# Designing a nanobody against peptide deformylase

The target is peptide deformylase from Eubacteriales.

Target sequence: MALRKVLTEGDPTLRKKSRPITAWNERLNVLVADMKETMEAYNGIGLAAPQVGILRRVFVMNIAGEELVAVNPRIVEEEGAVVGEEGCLSLPGLVGDVERPERIILEAEDLEGNTFRQELTGLAAVCVCHETDHLDGILYRDRALSALVDAEERAKERAEEGKEGSDQDEE

Starting nanobody, numbered sequentially rather than by an antibody scheme: EVQLVESGGGLVQTGDSLRLSCAASGSTDFISSMAWFRQAPGKQRELVARVIFFAPPLYADFAKVRFTISRDTAKQTVYLQMSSLRPEDTAVYYCAVGYRGRDYWGQGTQVTVSS

Modelled complex:
Amino acid sequence: MALRKVLTEGDPTLRKKSRPITAWNERLNVLVADMKETMEAYNGIGLAAPQVGILRRVFVMNIAGEELVAVNPRIVEEEGAVVGEEGCLSLPGLVGDVERPERIILEAEDLEGNTFRQELTGLAAVCVCHETDHLDGILYRDRALSALVDAEERAKERAEEGKEGSDQDEE
Amino acid sequence: EVQLVESGGGLVQTGDSLRLSCAASGSTDFISSMAWFRQAPGKQRELVARVIFFAPPLYADFAKVRFTISRDTAKQTVYLQMSSLRPEDTAVYYCAVGYRGRDYWGQGTQVTVSS
């Protein structure tokens, strides 16, 4: 297993559409193992193959110790809408607010080629949407409700806005 | 309606280490960020460290070497490991989370570092 370099915005690879996996072979297993190791090293909760320069339709996710490998993922149902703050390993130091479905149904293959279907809500639903977008060359900035901002400046601004109401956020 | 409980503060000596915890409860399914801020007497509240999903942790300059933020998403808990504490680190430390586009703040936990 080896760490792979995470590509950042400006690299044209991040804007290309990834191709389906059609063979479940050792190259796929090595890629997924490397992606998992890379995601962990960058302290990420999800990573898509285009982010490591491989234009194949696969992502990995690890939320709360629950790992998910999704080969040829398809979001077959979406319900609701929620706004949340996102960042991305490929857009370091930036954050923005993005609207995502509250609930999805993911259909994909596992590493053995078996199709599975899974209902996801919360952070997991957001992550699946985020990672699936990468496979189509879509970055979260494309869906953000406003221009992305510096993460440190956003935090400073929120600290200043909330200080007079910090003890009054009871409702 | 997110409820936050900080713990782990206290009185320590210069050079000591301290681990702060913040557990989120209630409506936690869409927490998008977790952070630590601090406010010393007579000063503005300032960022210490923040975890924004899909990105490496963000640290204030004073914290980059001595402090480590981590998150346990299974417990919906964020930690701040503080090392080599100095009197200048004396402050009330606040946990904050982003949930459904809004910020929620804890009550704060006092950290006091004596000479």

Every structure and binding outcome here is predicted by computation, not measured.

## Trial 1: G98R

The binder's G98, in CDR3, has no lasting contact with the target. Is the G98R variant predicted to bind worse than the starting design, our reference?

Yes, worse. The arginine reaches target E85 and forms a salt bridge with D97, but lies near the positive R154 and R158. Binder R50 loses its salt bridge to target E85, and binder G101 its backbone hydrogen bond to V83. Repulsion and these losses probably outweigh the gain.

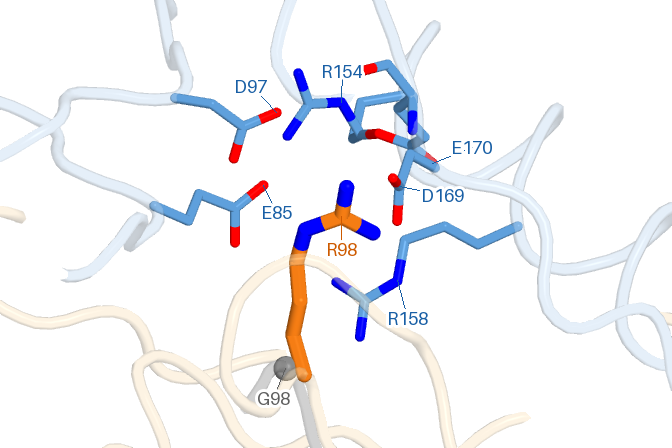
G98R near target E85, D97, R154 and R158, with the old side chain gray, the new one orange and target residues blue. Throughout, dashed lines are the polar contacts of just the one model drawn; the description keeps to bonds found in a majority of the models.

## Trial 2: I52V and Y104L

Binder I52, in CDR2, rests against target V95, while Y104, in CDR3, has no stable contact. In what direction, if any, would I52V with Y104L move predicted binding?

Downward. V52 touches target V95 and also E86, and L104 makes no lasting contact either. The contacts do not explain the decline.

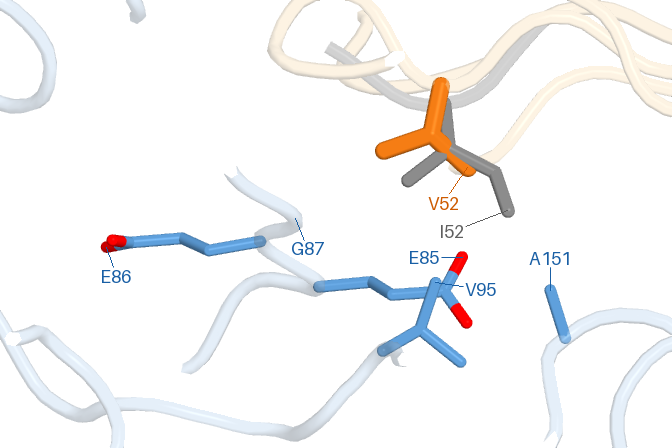
I52V beside target E85, E86, G87 and V95.

## Trial 3: F30H and F54I

Binder F30, in CDR1, lies against target V82, E102 and G122. Binder F54, in CDR2, nestles among target I45, E86, G87, V126, C127 and H130, with backbone hydrogen bonds to C88 and L89. Could F30H with F54I give a tighter predicted hold?

No, a much looser one. The variant cannot be placed reliably on the target. Histidine is more polar and isoleucine shorter than phenylalanine, so either could weaken the packing.

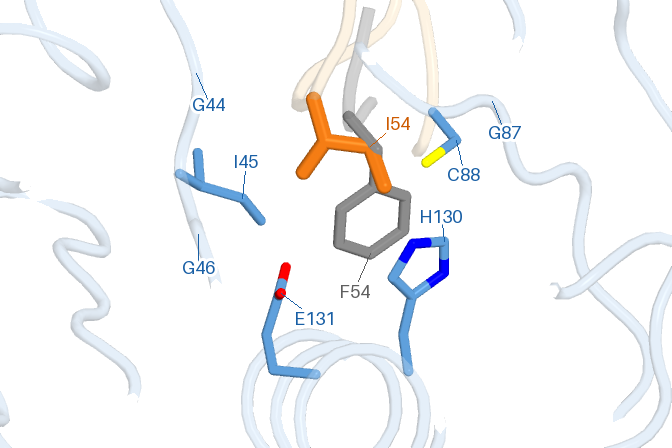
F54I among target I45, G87, C88, H130 and E131.

## Trial 4: I31W

Binder I31, in CDR1, only grazes target L123. Is I31W expected to bind worse than the reference?

Yes, far worse, and no dependable binding position emerges. With so little direct contact here, one possibility is that the bulky tryptophan distorts CDR1 itself.

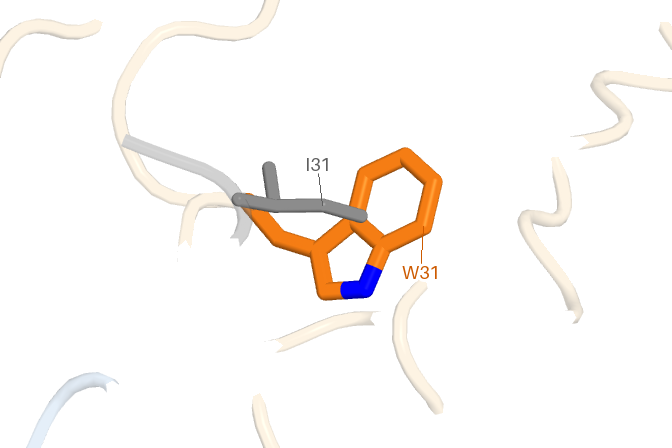
I31W, with the variant laid onto the earlier design's pose and no target residue close enough to draw.

## Trial 5: F30Y and F54Y

These replacements add a hydroxyl to the binder rings that meet target V82 and G122 (F30) and the pocket around I45, C127 and H130 (F54). Which way, if at all, would the pair shift modelled binding?

Downward, and the variant's placement is uncertain. A hydroxyl is costly to bury without a partner, which might matter in the pocket, but the two replacements are not separated.

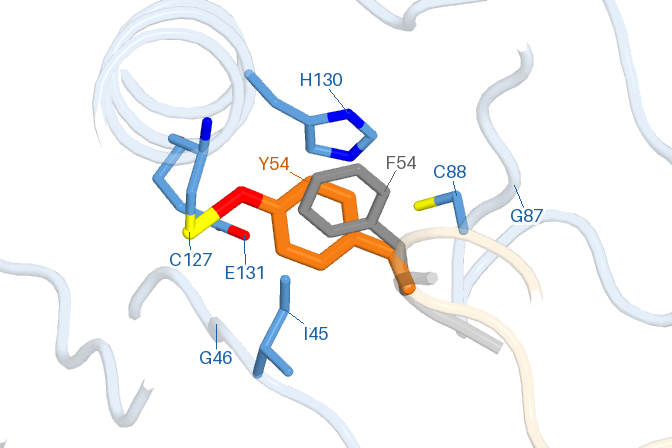
F54Y among target I45, C88, C127, H130 and E131.

## Trial 6: D29L and R50I

Binder D29, in CDR1, makes a backbone hydrogen bond with target L123. Binder R50, in CDR2, forms a salt bridge with target E85, close to the like-charged R158. Could D29L with R50I tighten the predicted hold?

No, it loosens, and the modelled complex is unreliable. Isoleucine cannot keep the salt bridge, a plausible cost, though D29L may also contribute.

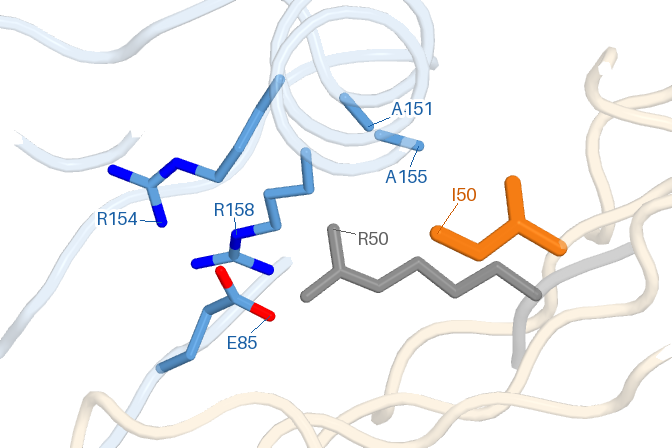
R50I near target E85, R154 and R158.

## Trial 7: F30Y and P56A

Binder F30 contacts target V82, E102 and G122, and P56, in CDR2, leans on target L89. Is the variant with F30Y and P56A predicted to bind worse than the reference?

No, it's better, and it becomes the reference with both replacements. Y30 covers target V82, G84, G122, L123 and V126, while A56 only brushes Y42 and L89. Binder S32 loses its hydrogen bond to the target E85 backbone. Broader ring packing or a more flexible CDR2 could explain the gain. Since F30Y is tolerated here, suspicion for trial 5 shifts toward F54Y.

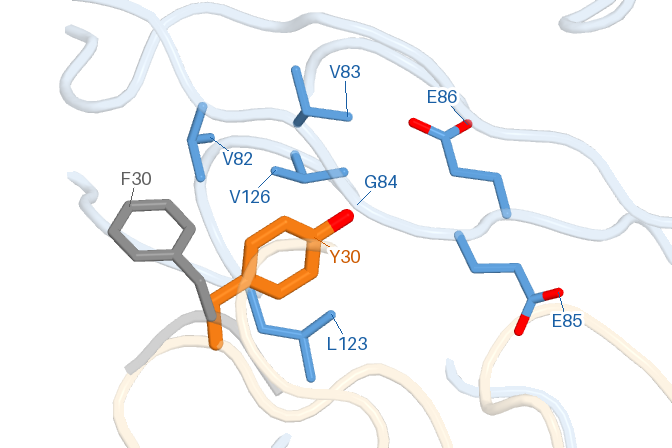
F30Y beside target V82, G84, L123 and V126.

## Trial 8: G98R

In the new reference, binder G98 still has no steady partner on the target. In what direction, if any, would G98R now move predicted binding?

Downward again. The arginine pairs with target D97 and touches E85, still close to R154 and R158. Binder S32 gains contact with target E85, but Y30 leaves G122 and G101 again loses its bond to V83. The repeat suggests that a large positive side chain suits this spot poorly.

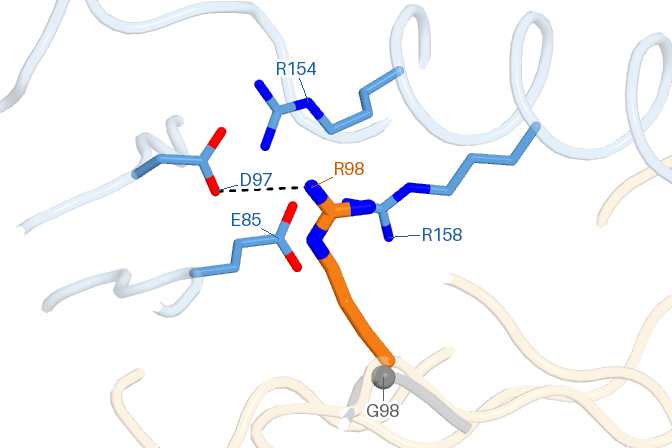
G98R near target E85, D97, R154 and R158.

## Trial 9: I52S and Y59R

In the binder's CDR2, I52 contacts target V95 and Y59 skims target E152. Could I52S with Y59R give a tighter modelled hold?

No, a far looser one, with no trustworthy placement. Small, polar serine may give up hydrophobic contact with V95. That would fit the decline seen with valine, but neither replacement at position 52 is tested alone.

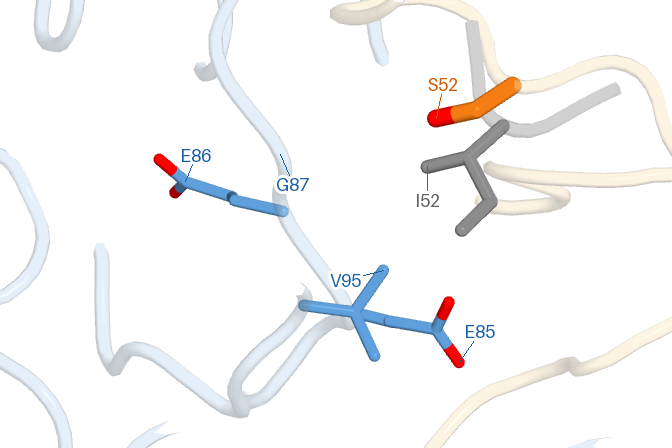
I52S near target E85, E86, G87 and V95.

## Trial 10: S32N and F54M

Binder S32, in CDR1, lightly touches target E85, while F54 fills the pocket lined by I45, V126, C127 and H130. Is S32N with F54M expected to bind worse than the reference?

No, they're comparable, and the reference stays. N32 hydrogen-bonds to the target E85 backbone. M54 contacts target I45, G46, C127, H130 and E131 and keeps the backbone bond to L89. Binder Y30 trades some packing for hydrogen bonds to the target E102 and G122 backbones. Flexible, hydrophobic methionine seems able to stand in for the ring, although S32N could be offsetting a loss.

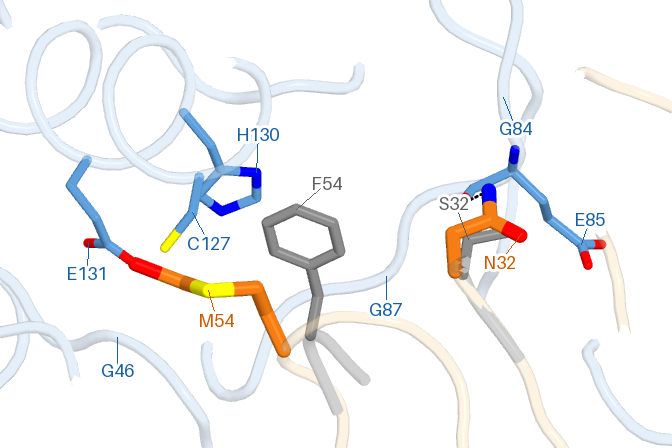
F54M and S32N with target E85, G87, C127, H130 and E131.

## Trial 11: D29S

Binder D29 meets target L123 through a backbone hydrogen bond. Which way, if at all, would D29S move computed binding?

Sharply downward, and the binder's position becomes uncertain. Serine could make the same backbone bond, so that contact does not explain the result. The aspartate side chain may help shape CDR1.

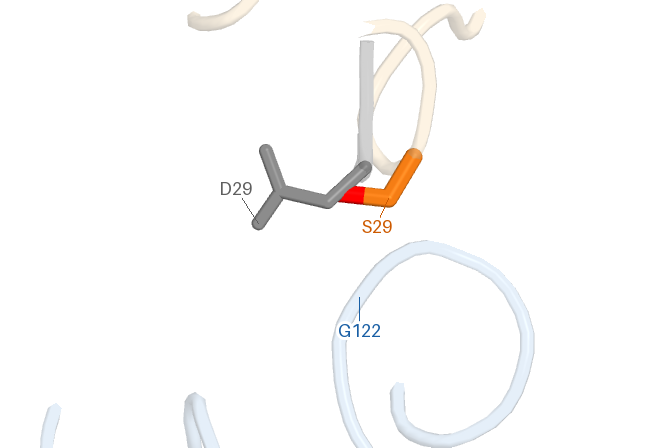
D29S near target G122.

## Trial 12: Y30V

Binder Y30 spreads over target V82, G84, G122, L123 and V126. Could Y30V tighten the predicted hold?

No, it loosens greatly, and no reliable complex emerges. Valine is probably too short to span this patch. As a lone replacement, it points directly to the value of a large side chain here.

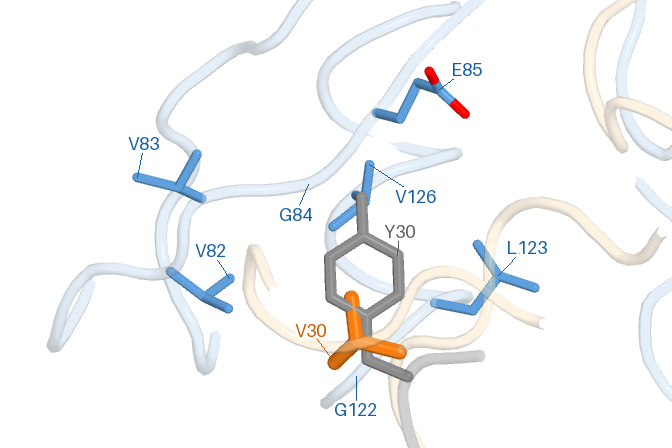
Y30V beside target V82, G84, G122, L123 and V126.

## Trial 13: D29A and R50K

Binder D29 has its backbone bond to target L123, and R50 its salt bridge to target E85. Is D29A with R50K predicted to bind worse than the reference?

Yes, worse, although both interactions survive. Binder Y30 gains a hydrogen bond to target E102, and S32 and S33 bond to E85. However, Y30 loses packing against target G84 and L123, and binder R100 against V82. The extra polar contacts may not repay that loss, and either replacement could be responsible.

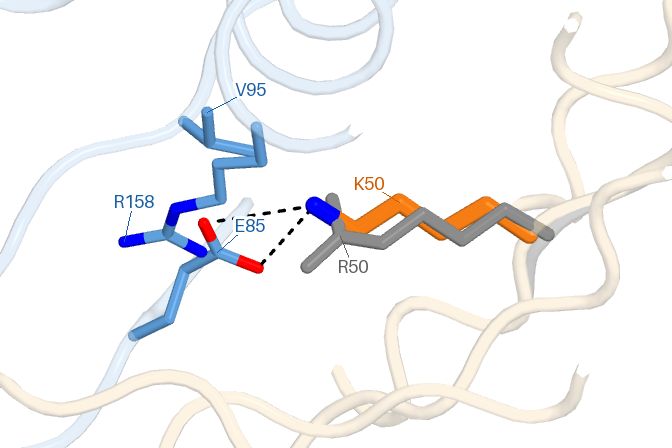
R50K near target E85, V95 and R158.

## Trial 14: F53I

Binder F53, in CDR2, sits against target I45 and L123. In what direction, if any, would F53I move predicted binding?

Strongly upward, and this variant becomes the reference. I53 keeps both contacts, adds target E86 and restores a backbone hydrogen bond to G87 seen in the starting design. Binder S32 gains packing against target E85, and I52 against E85 and E86, while F54 gives up packing on G87 and L123. The smaller, branched side chain probably lets CDR2 settle closer to this target strand.

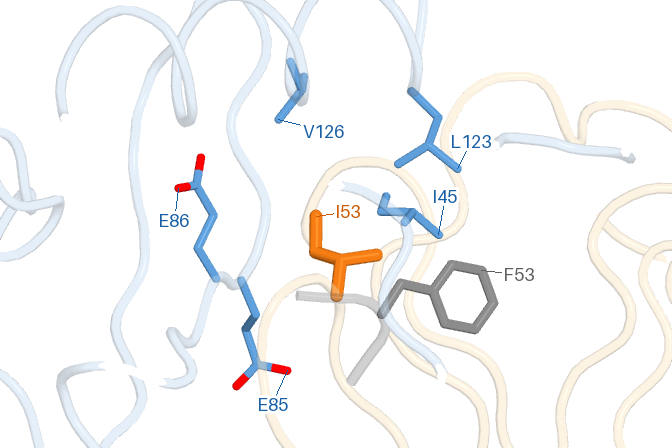
F53I among target I45, E85, E86, L123 and V126.

## Trial 15: P57M and R100I

Binder P57, in CDR2, grazes target Y42. Binder R100, in CDR3, rests on target V82 and forms a salt bridge with E102. Could P57M with R100I give a tighter predicted hold?

No, a much looser one. M57 contacts target N43, but I100 only brushes V83, and binder Y30 loses target G84, L123 and V126. The missing salt bridge is a likely cost, though removing proline may also unsettle CDR2.

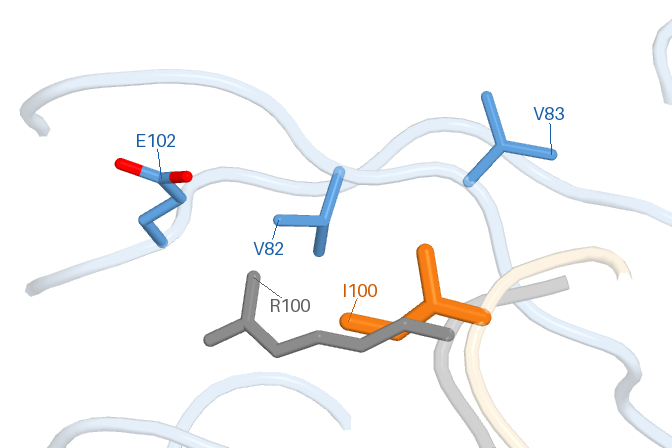
R100I near target V82, V83 and E102.

## The best design

The best design comes from trial 14 and carries F30Y, F53I and P56A. It is predicted to bind far better than the start, with a confidently modelled interface.

Final sequence: EVQLVESGGGLVQTGDSLRLSCAASGSTDYISSMAWFRQAPGKQRELVARVIIFAAPLYADFAKVRFTISRDTAKQTVYLQMSSLRPEDTAVYYCAVGYRGRDYWGQGTQVTVSS

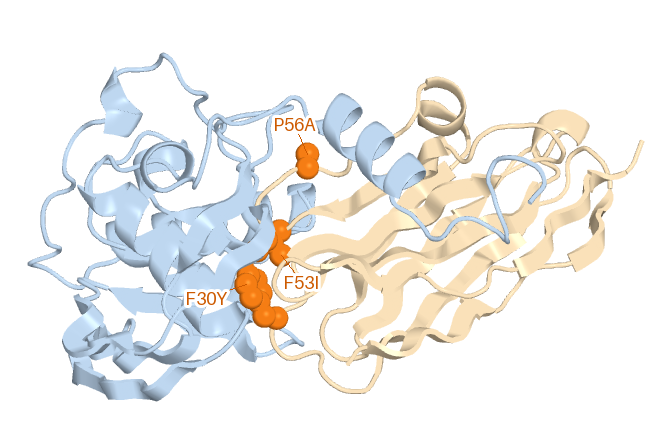
The whole final complex, with the target pale blue, the binder pale orange and side chains that differ from the start as orange spheres.

## What this target wants

The predictions favor a hydrophobic CDR2 tip. That means isoleucine at binder position 53 against target I45, E86 and L123, isoleucine at 52 against V95, and phenylalanine, or possibly methionine, at 54 beside C127 and H130. In CDR1, they favor tyrosine or phenylalanine at 30 over target V82 and G122, and aspartate at 29.

The favored design also keeps salt bridges from binder R50, R100 and D103 to target E85, E102 and R158, respectively. Its framework residues F37, R45, L47 and W105 lie along the target helix bearing A155, R158 and A159.

The predictions argue against arginine at binder position 98, tryptophan at 31, valine at 30 and serine at 29. Less certainly, since the evidence comes from paired replacements, they disfavor shrinking I52, putting isoleucine or tyrosine at 54, and replacing R50 or R100.